Interviewer: What surface of the target does the binder cover?

Designer: A cysteine-rich loop and a neighbouring acidic helix on a 2Fe-2S ferredoxin-type domain-containing protein from the Nitrospinae/Tectomicrobia group. All structures and effects on binding here are computed, not measured.

Interviewer: The target sequence is: MATVRIENLGIEYEGETGWNLLECDLLREVDHPHDCGGNCACSTCKVAVILGGENLSPQGEDERDTLDAYGWDPDAFRLACQCVIQGGGEIVIRLPDPE

The starting minibinder, 86 residues long, is: SFKRRLEKGESHKSLKLIFLSIMEDFYNKYKNSPKKMKIVRKFHKVISRAMRRMMAKGDSSPAAVREMRRQVIMALERMLKKLRNQ

Folding the sequences together gives this model.
């Protein structure tokens, strides 16, 4: 279990190891954009990881390619559907602001 | 145009073939535009990997085919938007 905080929504919950952040958010009914349903074909599940990135699975080539294609810096952002919880520490993220 | 062409795809395999044909058209259109060609190549890679992920799930139902079509169209529309901004 990891403590997941969504900074810009003021939400906190315990996330299960082996689940990705998008799945965890949707289980908690967090309004998390996901146009491609987690197939790494869009950037709408994009998050900024503020703290605890070491508790998430490493960023893969597919994720980096998708972020890059959509114009996002892969060193500054992650795709929540690709972030699998693998550590029991604290994870702090920010979801995209609504526009 | 590509949306109408993709709507004719009734299976994962036919969608893949239509997609590749669409990408060939973009390669031909932008063969002398290195910046735009870079965008086209990036999206080709991204969409191809996403299609492989969806096909690997083994679900060939009409709903799964419709979902793949939706995602391919969505990604191509975003590619076009970026191409216009270059």
């Amino acid at each position: 279990m990891a403590t997941v905080r969504i900074e810009n929504l003021g939400i906190e919950y315990e996330g299960e190891t082996g689940w990705n952040l998008l799945e965890c958010d949707l289980l908690r009914e967090v309004d998390h954009p996901h146009d491609c349903g987690g197939n790494c074909a869009c950037s709408t599940c994009k998050v900024a990881v503020i703290l605890g990135g070491e508790n998430l699975s490493p960023q893969g080539e597919d994720e980096r390619d998708t972020l890059d294609a959509y114009g996002w810096d892969p060193d500054a952002f992650r795709l929540a559907c690709q972030c699998v919880i693998q550590g029991g520490g604290e994870i702090v993220i920010r979801l995209p602001d609504p526009e | 145009s590509f949306k109408r062409r993709l709507e004719k795809g009734e299976s994962h395999k036919s969608l893949k073939l239509i997609f590749l044909s669409i990408m060939e058209d973009f390669y031909n259109k932008y063969k002398n535009s290195p910046k735009k060609m870079k965008i086209v190549r990036k999206f080709h890679k991204v969409i191809s990997r996403a299609m492989r992920r969806m096909m690997a799930k083994g679900d060939s139902s009409p709903a799964a085919v419709r979902e793949m079509r939706r995602q391919v169209i969505m990604a191509l529309e975003r590619m076009l938007k970026k191409l216009r901004n270059q």

How do they meet?

Designer: The binder's third helix sets lysines and arginines against target E61, D62, D65 and D68. Its fourth helix reaches target D35 and C36 in the loop, and target Y70.

Interviewer: What does the first trial, R53H in the third helix, do?

Designer: Predicted affinity falls. The arginine lies against target C40, forms a salt bridge with D62 and hydrogen-bonds to Q82. The variant has no reliable pose, perhaps because the shorter, mostly neutral histidine cannot span those partners.

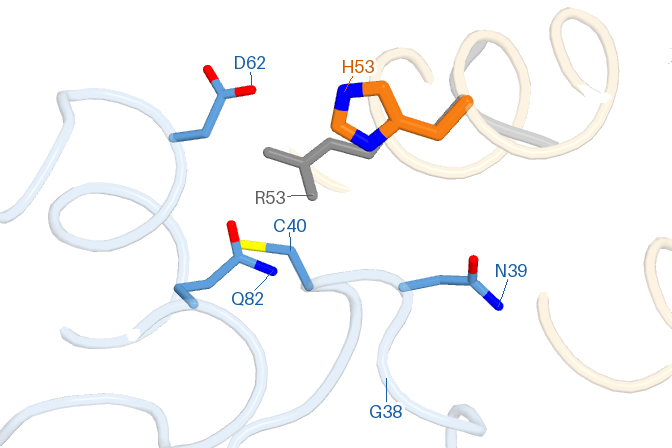
R53H, with the old side chain gray, the new one orange, and target residues including C40, D62 and Q82 blue. Only one of the repeated predictions is pictured each time, with dashes for its possible hydrogen bonds; the text counts only contacts that most of the models share.

Interviewer: And R49Y, one turn earlier?

Designer: It is a poorer predicted binder. Arginine pairs with target E61, D62 and D65. Tyrosine brings bulk without charge, which may suit that acidic patch badly, though the variant's placement is uncertain.

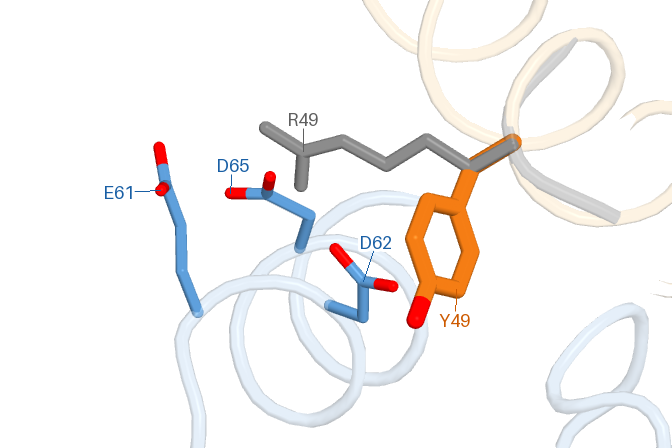
R49Y beside target E61, D62 and D65.

Interviewer: What about K42D, V46R and K57Y together?

Designer: Computed binding goes down, with no dependable pose. Originally, binder K42 pairs with target D68, V46 rests on target D65 and T66, and K57 hydrogen-bonds to target N39. The new aspartate might repel D68, but the changes cannot be separated.

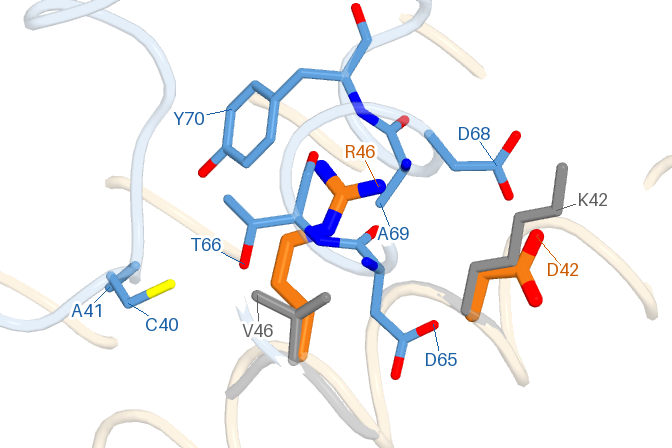
V46R and K42D near target D65, T66, D68 and A69.

Interviewer: And K42R alone?

Designer: Predicted affinity drops, so the starting design remains the running best. Lysine contacts target D68 and A69, while the arginine variant cannot be placed with confidence. Positive charge alone seems insufficient here.

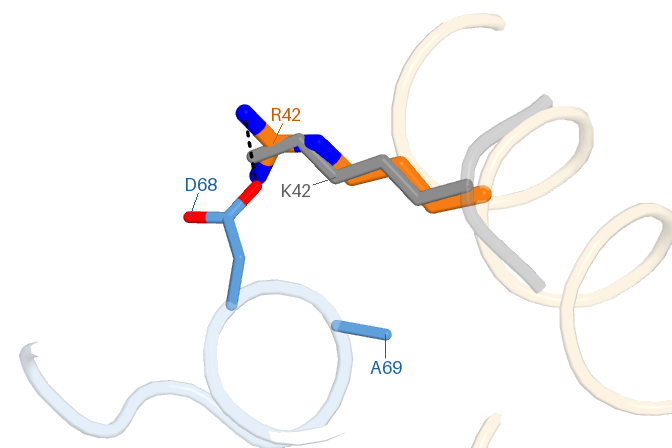
K42R beside target D68 and A69.

Interviewer: What happens with Q71N, in the fourth helix?

Designer: It is a far better predicted binder and becomes the running best. Both amides lie against target C36 and hydrogen-bond to its backbone, but asparagine is one carbon shorter. Binder E67 gains a hydrogen bond to target N39, while V46 loses contact with target D65. The shorter link may seat the helix better against the loop.

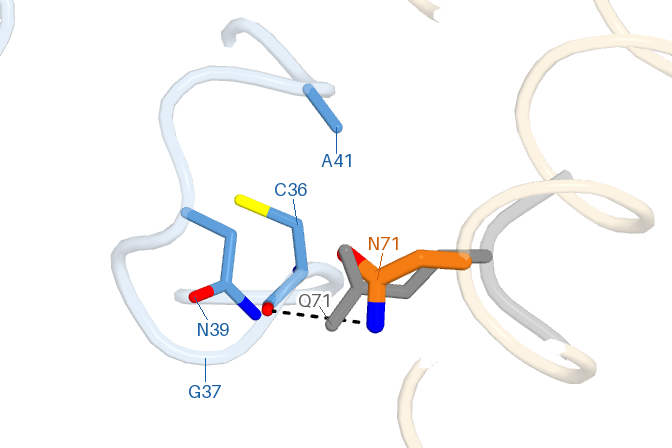
Q71N near target C36, G37, N39 and A41.

Interviewer: And K38N, in the third helix?

Designer: Computed binding goes up, and the change is carried forward. Neither residue touches the target consistently, so the contacts do not explain the gain.

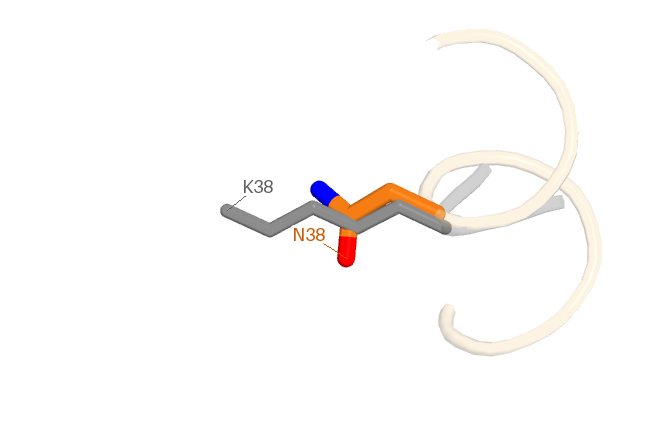
K38N, with no target residue close enough to be drawn.

Interviewer: How do S33M, R49N and A75V fare together?

Designer: Predicted affinity rises, and all three join the running best. Binder position 33, in a loop, makes no lasting contact either way. N49 trades arginine's salt bridges for hydrogen bonds to target D62 and D65. V75 settles against target A41, which alanine only grazes.

Elsewhere, binder R52 pairs with target D62, V46 meets target A41 and R78 meets target D35. Binder A50 eases off target A41, and K57 loses its bond to target N39. This trial alone cannot assign the credit.

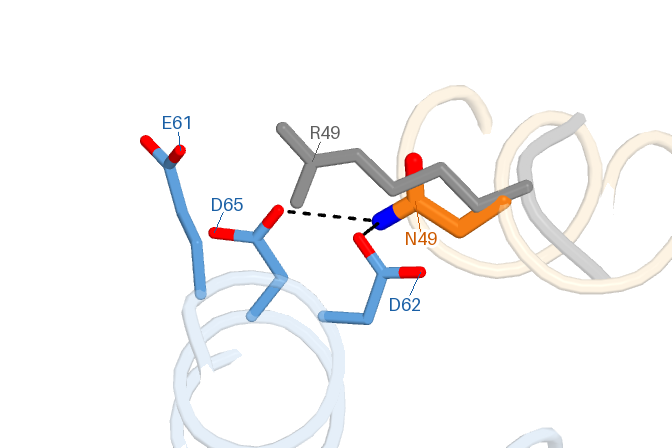
R49N beside target E61, D62 and D65.

Interviewer: What does the reversal V75A do?

Designer: It gives a poorer predicted binder. Alanine only brushes target A41 and Y70. Binder N49 loses its bond to target D65 and R78 its packing against target D35, though M74 gains target C42. This isolates a contribution from valine, probably through filling space beside A41.

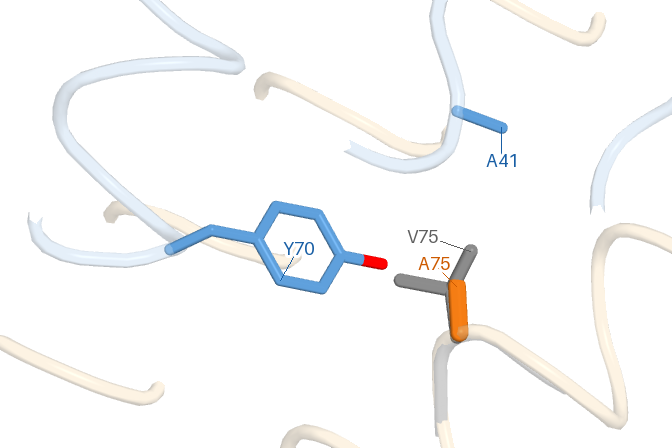
V75A beside target A41 and Y70.

Interviewer: And V75F?

Designer: Computed binding goes down sharply. Valine fits against target A41, whereas the phenylalanine variant finds no trustworthy pose. The ring is plausibly too large for that space.

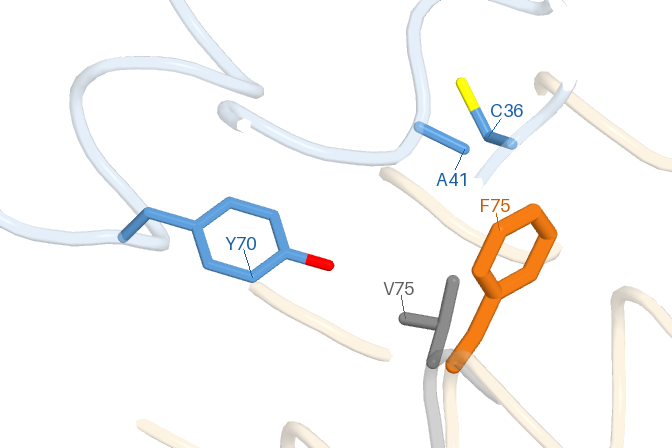
V75F near target C36, A41 and Y70.

Interviewer: What about K45R, R53M and E67L?

Designer: That is a far poorer predicted binder. R45 keeps the salt bridge to target D65 but loses lysine's packing. M53 touches target N39 and C40 without arginine's bonds to D62 and Q82. L67 cannot hydrogen-bond to target N39, and binder R70 loses a bond to the backbone of target C36. The missing polar links are a likely cause, but no single change is isolated.

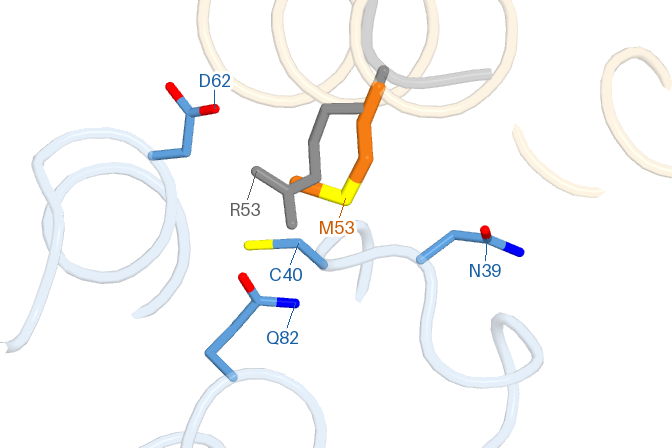
R53M near target N39, C40, D62 and Q82.

Interviewer: And R78K, in the fourth helix?

Designer: Predicted affinity is essentially unchanged, and the running best keeps arginine. Both residues form a salt bridge with target D35 and lean on Y70, which may explain the tolerance. Packing against D35 goes, while binder N71 and M74 gain contacts with target N39 and C42, respectively.

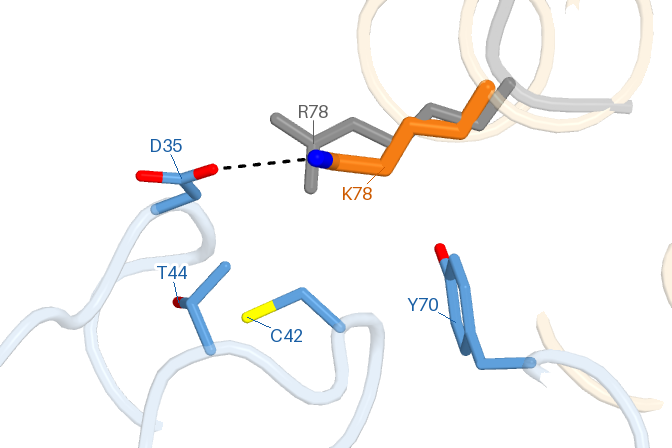
R78K near target D35, C42, T44 and Y70.

Interviewer: What comes of A50R, R52K and N71D?

Designer: Predicted affinity falls steeply, and the pose is unresolved. In the running best, A50 skims target N39 and A41, R52 pairs with target D62, and N71 bonds to the backbone of target C36. Arginine might crowd the loop, and aspartate lacks asparagine's side-chain hydrogen-bond donor, but neither is tested alone.

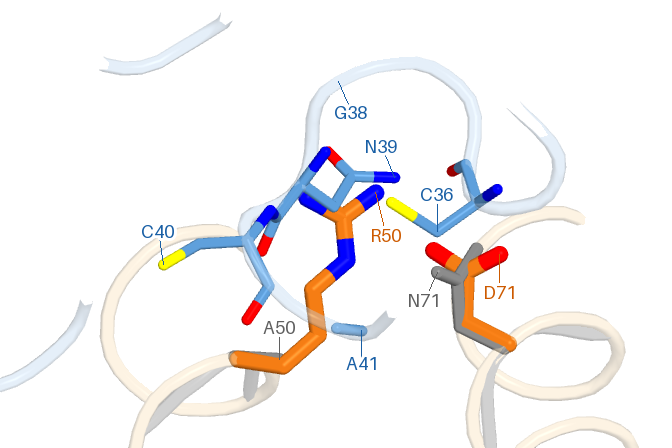
A50R and N71D near target C36, N39 and A41.

Interviewer: And F43W, in the third helix?

Designer: Computed binding goes down. Tryptophan keeps phenylalanine's contacts with target A69 and Y70 and adds a hydrogen bond to the A69 backbone, so the contacts do not account for the decline.

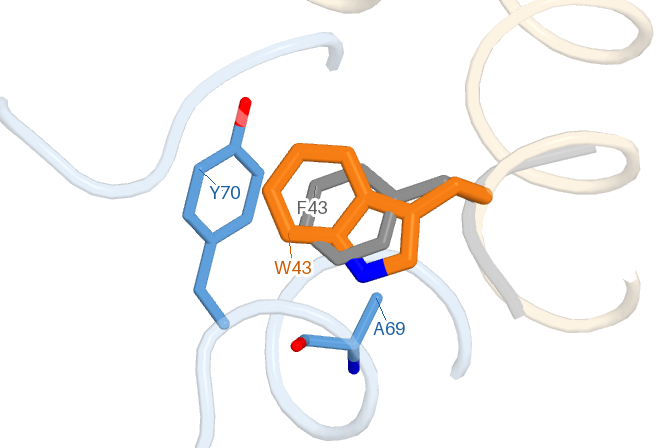
F43W beside target A69 and Y70.

Interviewer: How about V46F?

Designer: It is a much poorer predicted binder. Valine nestles against target A41 and T66. With phenylalanine no convincing arrangement emerges, suggesting too little room for a ring.

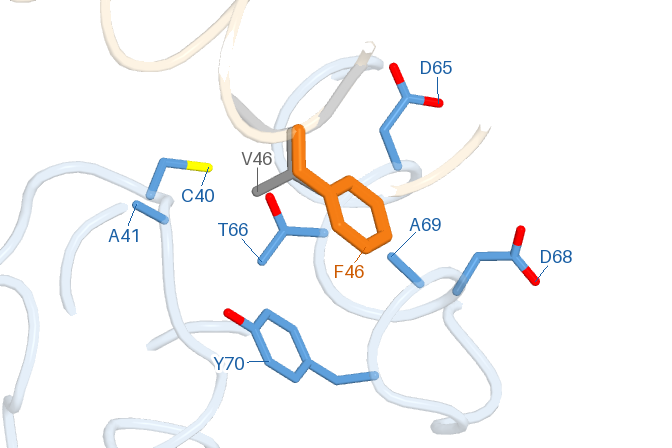
V46F near target A41, D65, T66 and A69.

Interviewer: And K45N, R52G and N71F together?

Designer: Computed binding drops a long way, leaving the placement uncertain. The changes remove the charges that pair with target D65 and D62 and the amide that bonds to target C36. Glycine can also destabilize a helix. Any of these could contribute.

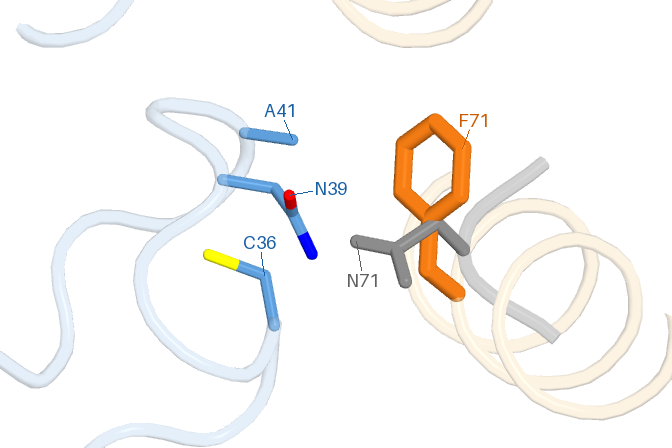
N71F near target C36, N39 and A41.

Interviewer: What does V75L do?

Designer: Predicted affinity falls heavily. Leucine reaches target Y70 as well as A41, but binder F43 loses target Y70, V46 loses target A41, and K42 loses its packing against target D68. New contacts form from binder K45, V46 and K57 to target E61, D65 and N39, respectively. The longer side chain seems to shift its neighbours out of place.

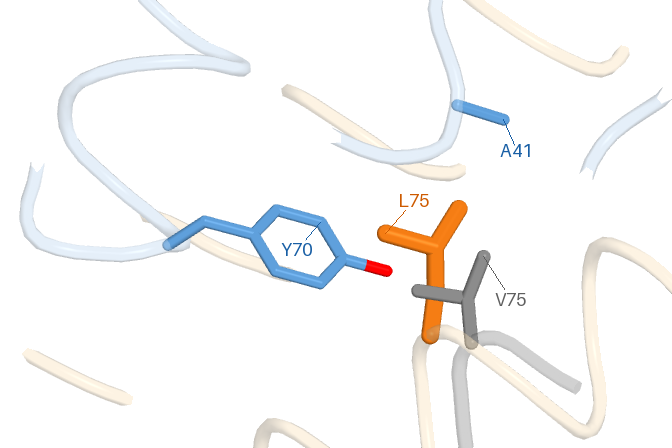
V75L beside target A41 and Y70.

Interviewer: And K3E, N49R and V75A?

Designer: The result is a poorer predicted binder. Position 3, in the binder's first helix, has no stable contact either way. R49 regains its salt bridges to target E61, D62 and D65, while A75 hardly reaches target A41. Some starting contacts return, but binder V46, R52 and R70 lose their links to target A41, D62 and C36, respectively. Since V75A alone lowers computed binding, N49R cannot be singled out.

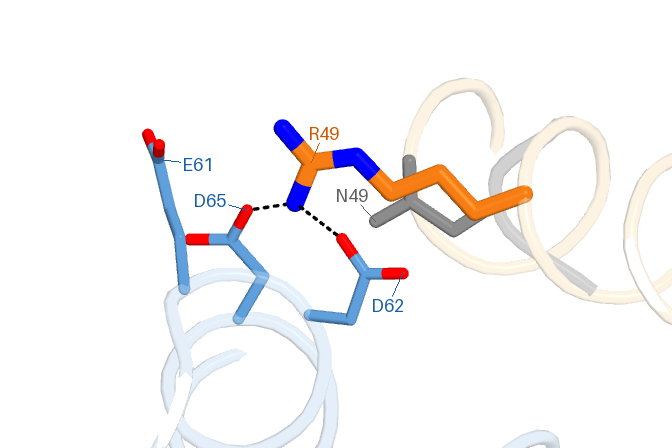
N49R beside target E61, D62 and D65.

Interviewer: Which design is best overall?

Designer: The one carrying S33M, K38N, R49N, Q71N and A75V. It is a far better predicted binder than the start, with a confidently modelled interface. Its sequence is: SFKRRLEKGESHKSLKLIFLSIMEDFYNKYKNMPKKMNIVRKFHKVISNAMRRMMAKGDSSPAAVREMRRNVIMVLERMLKKLRNQ

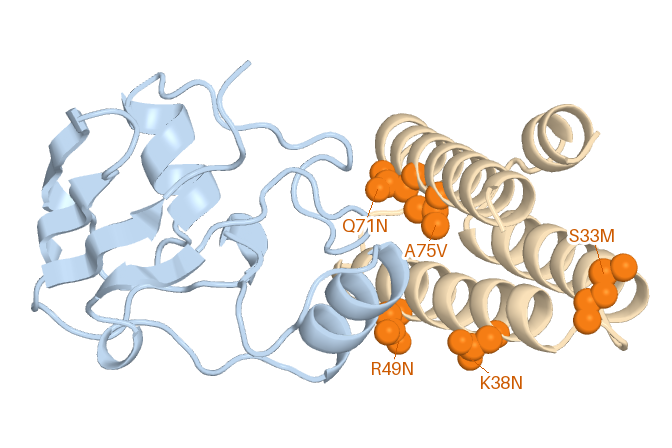
The whole final complex, with the target pale blue, the binder pale orange, and side chains that differ from the start as orange spheres.

Interviewer: So what does this target want from a binder?

Designer: At the loop, the predictions favor a short amide at binder position 71, bonded to the backbone of target C36, with binder E67, R70 and M74 alongside. Against target A41 they favor compact valines at 46 and 75. At 75, alanine appears too small, and leucine and phenylalanine too large. Over target A69 and Y70, they prefer phenylalanine to tryptophan at binder position 43.

Facing the target's acids, they favor binder K42, K45, R52 and R53, with either arginine or lysine at 78. Asparagine fits at 49, and at 38 it helps for reasons the contacts do not reveal. The predictions argue against rings at 46 and 49, against giving up R53's polar links, and against assuming that a matching charge or an extra contact makes a change safe.